# Designing a minibinder for the ribonuclease P protein

The target is the ribonuclease P protein component from Actinomycetes.

Target sequence: MLPAANRLKKKSDFAIALSGRKINSKSFQLFLHRSTENAPPKAGLIVAKSVGNSVVRHRVARKLRHAISPILPLLPNGSLLVARAFPQSASEISSTQLSDEFEAALKKALA

Starting binder: MSSFVERFEKVAEELTYTIEDSSGTELTFTIEYDGKTYSAYGDVEDGEVFMDEDDNDETVLMIFGAAAAIVYEYFDN

This is the structural model for those sequences.
Amino acid sequence: MLPAANRLKKKSDFAIALSGRKINSKSFQLFLHRSTENAPPKAGLIVAKSVGNSVVRHRVARKLRHAISPILPLLPNGSLLVARAFPQSASEISSTQLSDEFEAALKKALA
Amino acid sequence: MSSFVERFEKVAEELTYTIEDSSGTELTFTIEYDGKTYSAYGDVEDGEVFMDEDDNDETVLMIFGAAAAIVYEYFDN
């Protein structure tokens, strides 16, 4: 579960994040917007119905939160991040493999 | 302001939604936009938002972003 200060909530913040740099990975798509704003980094998760039933979608969301949670506070202030799960995120990929995939994608987005 | 953000704001202004069910931290709702109907669901504890997908990538992406905001705004009170 992401801390309240690090959650995307506002419609305008989602619009800005989704307009940012897009990195496609196997299990998810990242959108990253960077600014000079002195605000804590924020993230949101989007899990499409195509990922699976309710049980599968909650499991996917949990895996993504675990991948994002330790890294999110390390992002520059002003960062807005959205992770959009692809159906492949429902596979038997381990949480460690997903975290490694996320870090690799984030490095590309930040480069 | 990028043209994507401007188009997003227009989509968000024009869409309408109907709450079908809310329970605890969960919200089930229907979004209508441009003559199409999308079933949406979110849970603020899990950070989960889902919706039917469609071949129109950019518009569907914008509707997804709006749906996520609706879920969080609904429970922020």
């Amino acid at each position: 579960m992401l801390p309240a200060a690090n959650r995307l909530k506002k419609k305008s913040d989602f619009a800005i994040a989704l307009s940012g740099r897009k990195i496609n990975s196997k299990s998810f798509q990242l959108f990253l917007h960077r600014s000079t704003e002195n605000a804590p980094p924020k993230a949101g998760l989007i899990v499409a119905k195509s990922v699976g039933n309710s049980v599968v979608r909650h499991r996917v969301a949990r895996k993504l939160r675990h991948a994002i949670s330790p890294i999110l506070p390390l992002l520059p202030n002003g960062s807005l991040l959205v992770a959009r799960a692809f159906p492949q995120s429902a596979s038997e990929i381990s949480s460690t493999q997903l975290s490694d995939e996320f870090e690799a994608a984030l490095k590309k987005a930040l480069a | 302001m990028s043209s994507f953000v401007e188009r997003f704001e227009k989509v968000a202004e024009e869409l309408t939604y109907t709450i079908e069910d809310s329970s605890g931290t969960e919200l089930t709702f229907t979004i209508e936009y441009d003559g199409k109907t999308y079933s949406a669901y979110g849970d603020v504890e899990d950070g989960e938002v889902f919706m039917d997908e469609d071949d129109n990538d950019e518009t569907v992406l914008m509707i997804f972003g709006a749906a996520a905001a609706i879920v969080y705004e609904y429970f922020d009170n």

None of these binders has been made or assayed, so all structures and outcomes are computed predictions.

## Strand 4 and the nearby loops

Q: With the starting binder as the reference, what does E9F + E48W do?

A: It is predicted to stabilize the complex, and the mutant becomes the reference. In helix 1, binder Glu9 has no steady partner, whereas Phe9 rests against target Lys11 and Ser12. In strand 4, Trp48 trades glutamate's packing against target Arg57, His58 and Ala61 for glancing contact with Leu45 and Arg65. Binder Asp55 gains a backbone hydrogen bond to target Arg84. Either edit could be responsible.

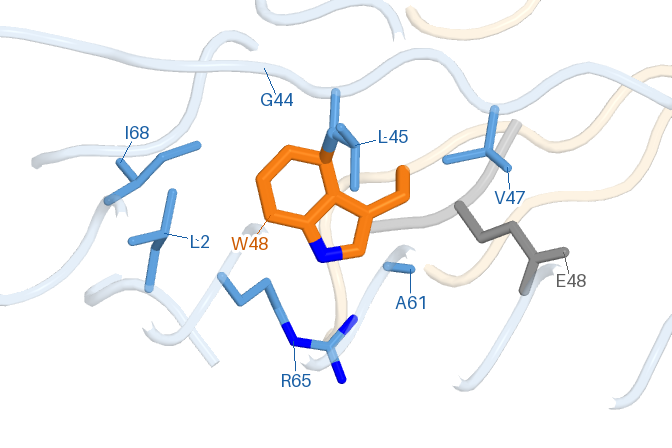
E48W near target Leu45, Ala61 and Arg65, with the old side chain gray, the new one orange and target residues blue. Each close-up shows one of several predicted models, with close polar atoms joined by dashes; the description keeps to bonds found in a majority of the models.

Q: How does the loop mutant D52E + D54T + N56W fare?

A: It is predicted to destabilize the complex and is dropped. In the reference, binder Asp52 forms a salt bridge with target Lys49, while Asp54 and Asn56 hydrogen-bond to target Ser50 and Arg84, respectively. The mutant cannot be placed reliably, so disruption of this polar network is only an inference.

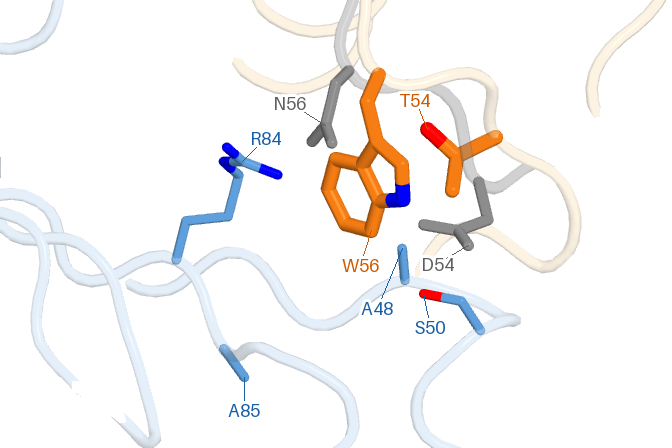
N56W and D54T beside target Ser50 and Arg84.

Q: Does W48F, a smaller ring on strand 4, matter?

A: Predicted stability hardly changes, so Trp48 stays. Phe48 lies against target Leu45 and Ala61, where tryptophan only grazes Leu45 and Arg65. Either ring seems acceptable on this partly nonpolar surface.

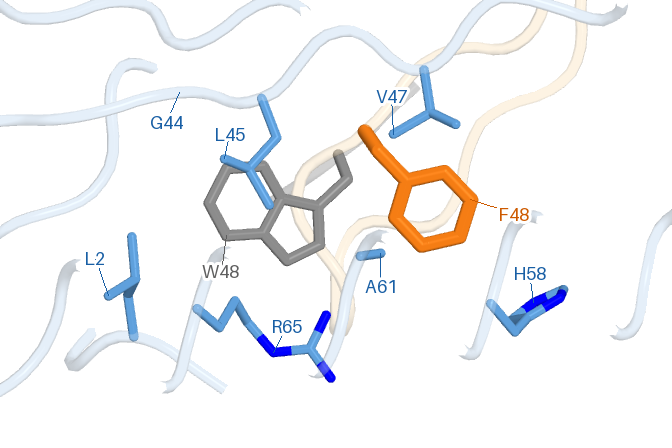
W48F with target Leu45, Ala61 and Arg65.

Q: What follows from Y41F + D46E + L61I, in strand 3, a loop and helix 2?

A: The complex is predicted to be about as stable, and the reference stands. Binder Phe41 adds target Arg57 to its His58 contact. Glu46 exchanges a faint touch on target Arg65 for His58 packing and an Arg62 salt bridge, while Ile61 retains target Leu18 and Phe31. Losing binder Asp52's salt bridge and Asp55's backbone hydrogen bond may offset the gains.

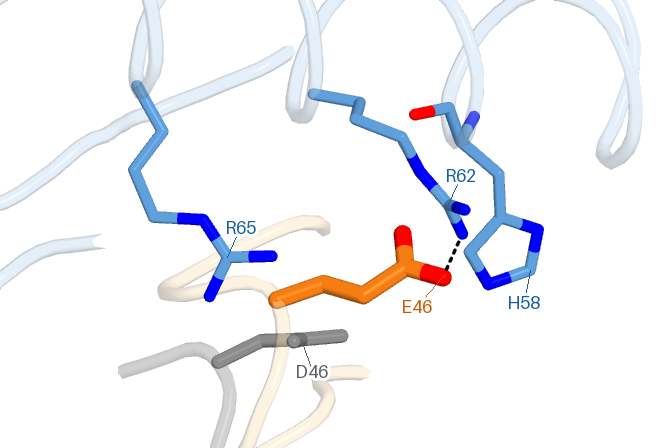
D46E among target His58, Arg62 and Arg65.

## The helical face

Q: What is the effect of F4T + E73W, one edit in each helix?

A: The pair is predicted to destabilize the complex greatly and is discarded. Binder Phe4 covers target Leu18 and Ser19, whereas Glu73 merely brushes target Lys11. No trustworthy arrangement emerges for the mutant. Small, polar threonine plausibly leaves the leucine uncovered, though Trp73 may contribute.

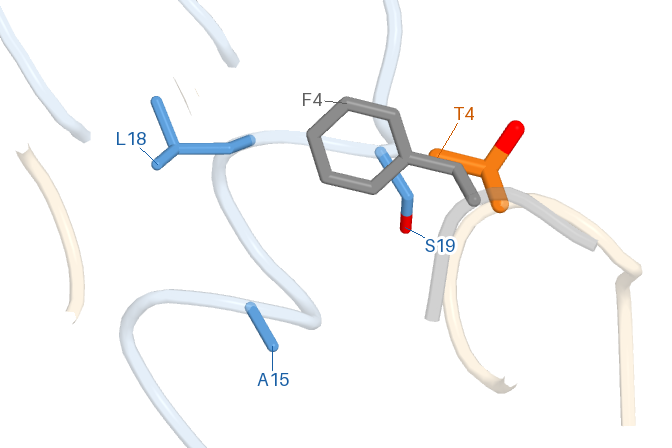
F4T facing target Ala15, Leu18 and Ser19.

Q: And A12G + E53L + L61E, spanning both helices and a loop?

A: Strong destabilization is predicted, leaving the reference unchanged. Binder Ala12 ordinarily meets target Lys11, Glu53 skims target Ala48 and Lys49, and Leu61 sits against target Leu18 and Phe31. The mutant's placement is uncertain, but burying a charge against those last two hydrophobic residues would be costly, and glycine may loosen helix 1.

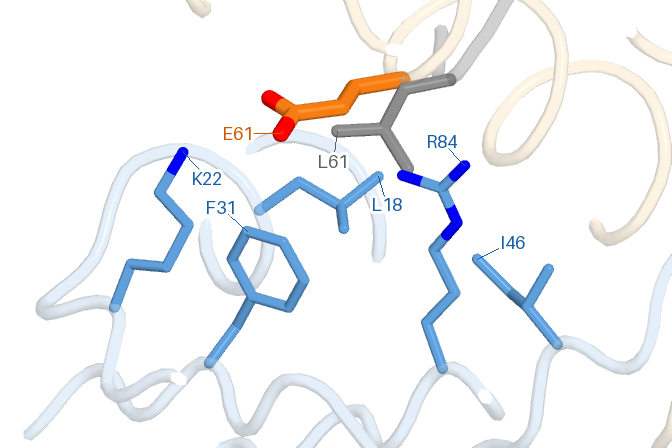
L61E near target Leu18, Phe31 and Ile46.

Q: How does F8P + M51E + A68G compare?

A: This mutant is predicted to destabilize the complex severely and is set aside. In the reference helices, Phe8 contacts target Lys11 and Ala15, and Ala68 contacts target Phe14. On strand 4, Met51 pairs its backbone with target Lys49. There is no dependable model of the new contacts, but proline and glycine both tend to weaken helices.

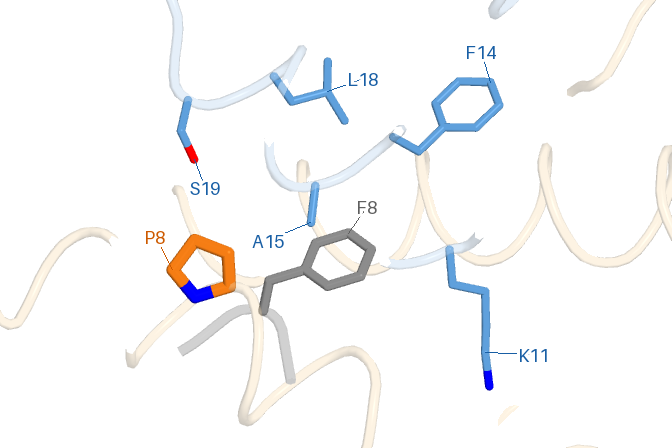
F8P beside target Lys11, Phe14 and Ala15.

Q: What does Y72E do on helix 2?

A: It is predicted to stabilize the complex and joins the reference. Glu72 preserves tyrosine's contact with target Lys9 and adds a salt bridge to Arg7, while binder Ala69 gains contact with target Phe14. A negative charge appears to suit this basic target loop.

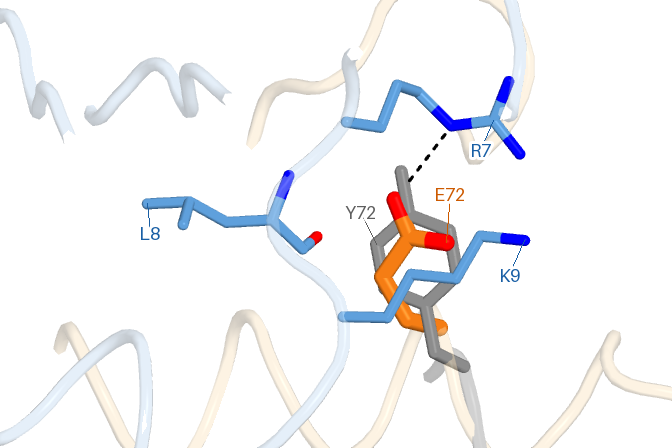
Y72E with target Arg7, Leu8 and Lys9.

## The sheet and helix 2

Q: What happens with F50E on strand 4?

A: Stabilization is predicted, so the edit is carried forward. Binder Phe50 simply leans on target Arg57. Glu50 keeps that contact, pairs with the arginine's charge and reaches target Val47, while binder Asp46 gains packing against target Arg65. Charge complementarity probably helps.

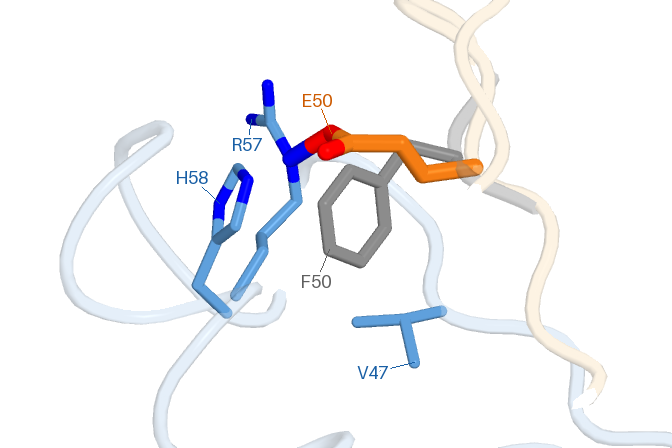
F50E near target Val47, Arg57 and His58.

Q: Where does E50H + F64L + F75H lead?

A: The mutant is predicted to stabilize the complex and takes over as the reference. His50 gives up the salt bridge but hydrogen-bonds to the backbone of target Val47 and Ala48, and touches Lys49 and Arg57. In helix 2, Leu64 keeps target Ile46 but loses Ala48, and His75 comes just within reach of target Arg7 and Lys9.

Elsewhere, binder Glu26, Asp43 and Glu45 gain hydrogen bonds as Phe8, Tyr41 and Asp46 lose some packing. The new bonds may outweigh the losses, but no single edit can be credited.

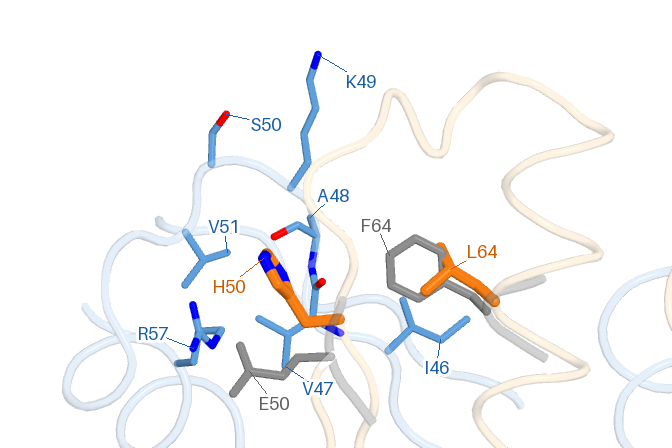
E50H and F64L with target Ile46, Val47, Ala48 and Arg57.

Q: Does M62I in helix 2 change anything?

A: Predicted stability is much the same, and Met62 remains. Neither side chain steadily engages the target, which fits the result, although binder Phe8 and Phe9 pick up target Phe14 and Ala15, respectively.

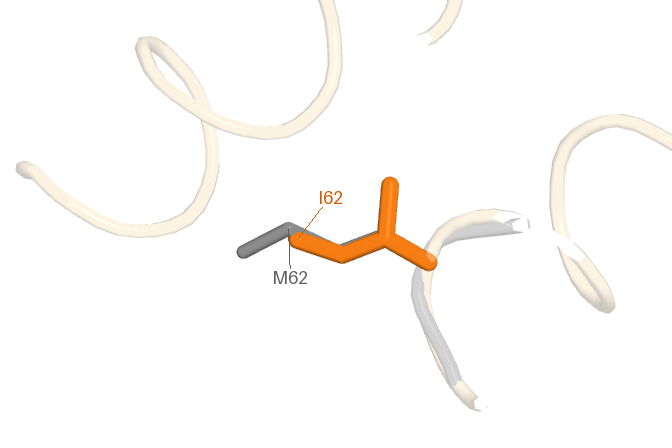
M62I, with no target residue near enough to draw.

Q: What comes of E26D + Y41V + N56D, in strands 2 and 3 and a loop?

A: No clear change in stability is predicted, so the reference holds. The shorter Asp26 keeps a hydrogen bond to target His58 but loses Ser54, and Val41 loses tyrosine's faint contact with target Arg57. Asp56 turns a hydrogen bond with target Arg84 into a salt bridge, perhaps compensating.

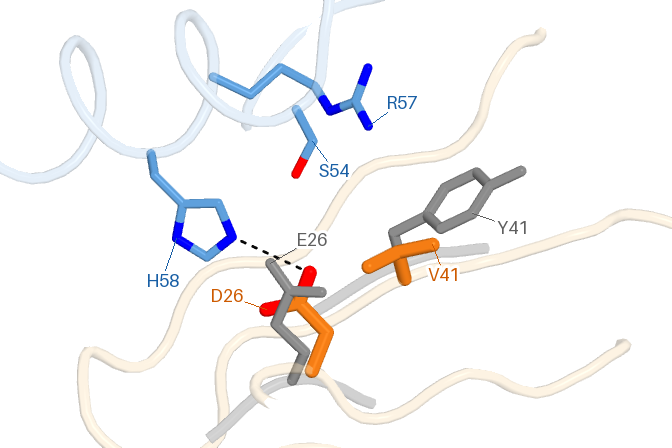
E26D and Y41V near target Ser54, Arg57 and His58.

Q: What about E26D + N56D + A66L?

A: This combination is predicted to stabilize the complex, and all three edits enter the reference. Asp26 now only grazes target His58, and Asp56 again pairs with target Arg84. On helix 2, Leu66 reaches target Lys11, which alanine does not. Binder Tyr41 gains a hydrogen bond to target His58 as binder Asp43 loses one. Compared with the preceding mutant, the benefit could come from leucine against lysine's hydrocarbon stem, from retaining Tyr41, or both.

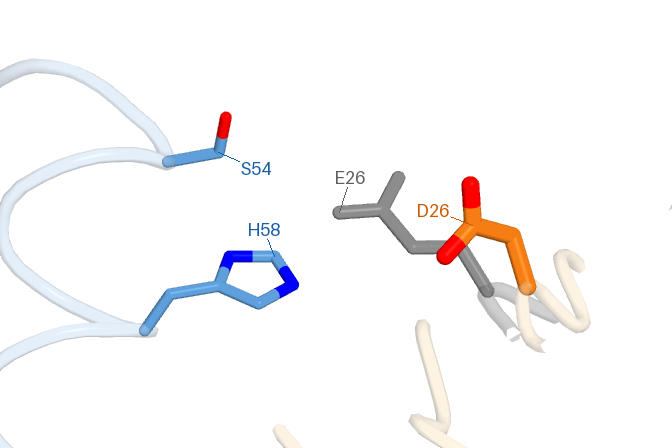
E26D beside target Ser54 and His58.

## The helices and flanking loops

Q: How does the complex respond to F4Y + V44D + E72Y?

A: A large destabilization is predicted, and the edits are not kept. Tyr4 maintains contact with target Leu18 and Ser19. However, target Arg7 loses both its hydrogen bond with the backbone of binder Val44 and its salt bridge with binder Glu72. Asp44 has no steady partner, and Tyr72 only rests against target Arg7 and Lys9. Binder Val5 and Trp48 also shed contacts. Reversing Y72E probably explains part of the decline.

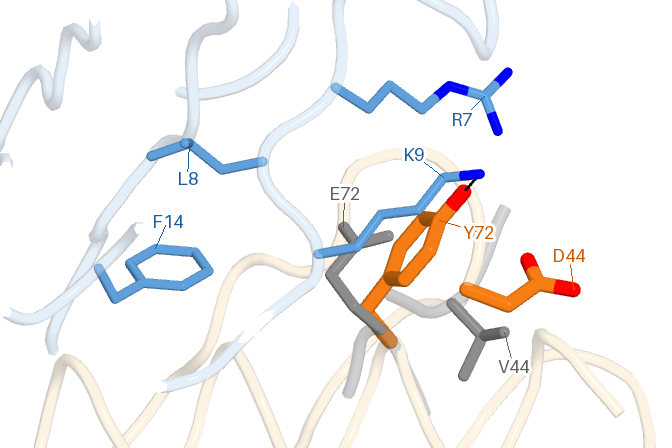
E72Y and V44D with target Arg7, Lys9 and Phe14.

Q: What is the result of D54L + L61F?

A: The pair is predicted to destabilize the complex sharply, so the reference stays. Leu54 forfeits aspartate's packing against target Ala48 and Lys49, its hydrogen bond to the Lys49 backbone and its salt bridge with Arg84. Phe61 retains target Leu18 and Phe31 and reaches Arg84, which loses its bond to binder Asp55. Lost polar anchoring, crowding by the ring, or both could be responsible.

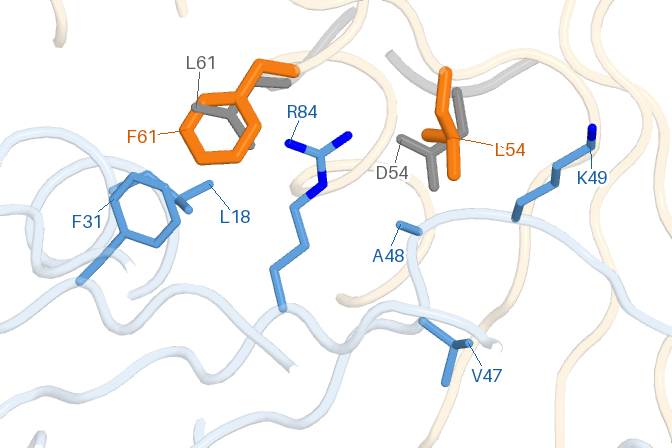
D54L and L61F among target Leu18, Phe31, Lys49 and Arg84.

Q: What does F9I do in helix 1?

A: It is predicted to destabilize the complex, and Phe9 is retained. The ring lies against target Lys11 and Ser12, whereas isoleucine makes no lasting contact, and binder Val5, Phe8 and Asp54 lose some packing. Reach and shape seem to matter beyond hydrophobicity alone.

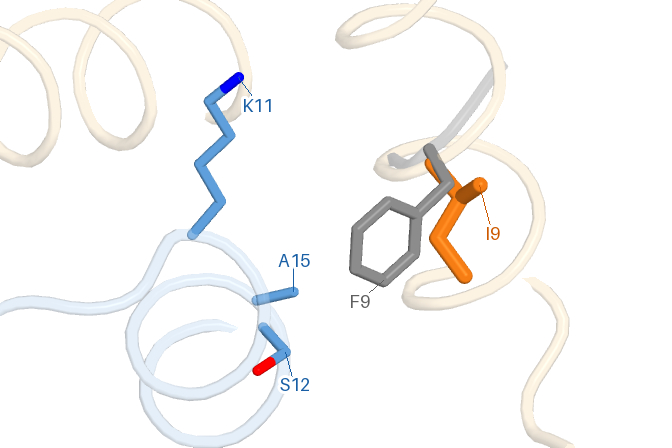
F9I facing target Lys11, Ser12 and Ala15.

## The whole interface

The best design carries E9F + E26D + E48W + F50H + N56D + F64L + A66L + Y72E + F75H and is predicted to form a far more stable complex than the starting binder.

Final sequence: MSSFVERFFKVAEELTYTIEDSSGTDLTFTIEYDGKTYSAYGDVEDGWVHMDEDDDDETVLMILGLAAAIVEEYHDN

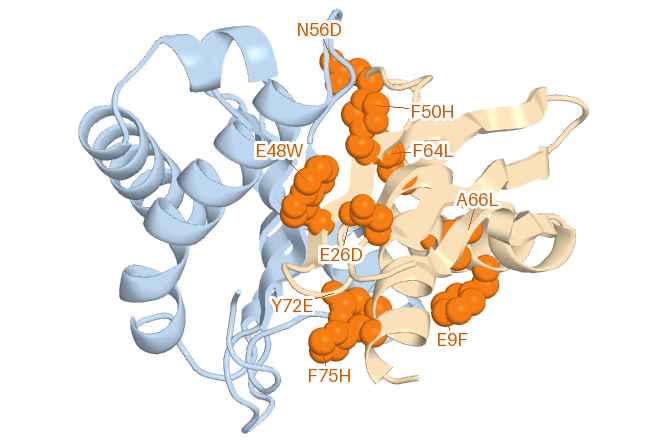
The final complex, with the target pale blue, the binder pale orange and side chains that differ from the start as orange spheres.

The predictions favor a nonpolar helical face bordered by acidic residues. Binder Phe4, Phe8 and Phe9 cover the target helix from Lys11 to Ser19, while aliphatic side chains at 61, 64 and 66 meet target Phe31, Ile46 and Lys11, respectively. On strand 4, where Val49 pairs its backbone with target Leu45 and Val47, position 48 accepts tryptophan or phenylalanine. Position 50 favors glutamate over phenylalanine, with histidine serving in the best combination. Binder Glu72 complements target Arg7, and binder Asp54 and Asp56 complement target Arg84.

The predictions argue against isoleucine at binder position 9. With less certainty, since those edits come in groups, they also discourage proline or glycine in the contacting helices, a small polar residue at 4, a charge or ring at 61, aspartate at 44, and removing the acid at 54.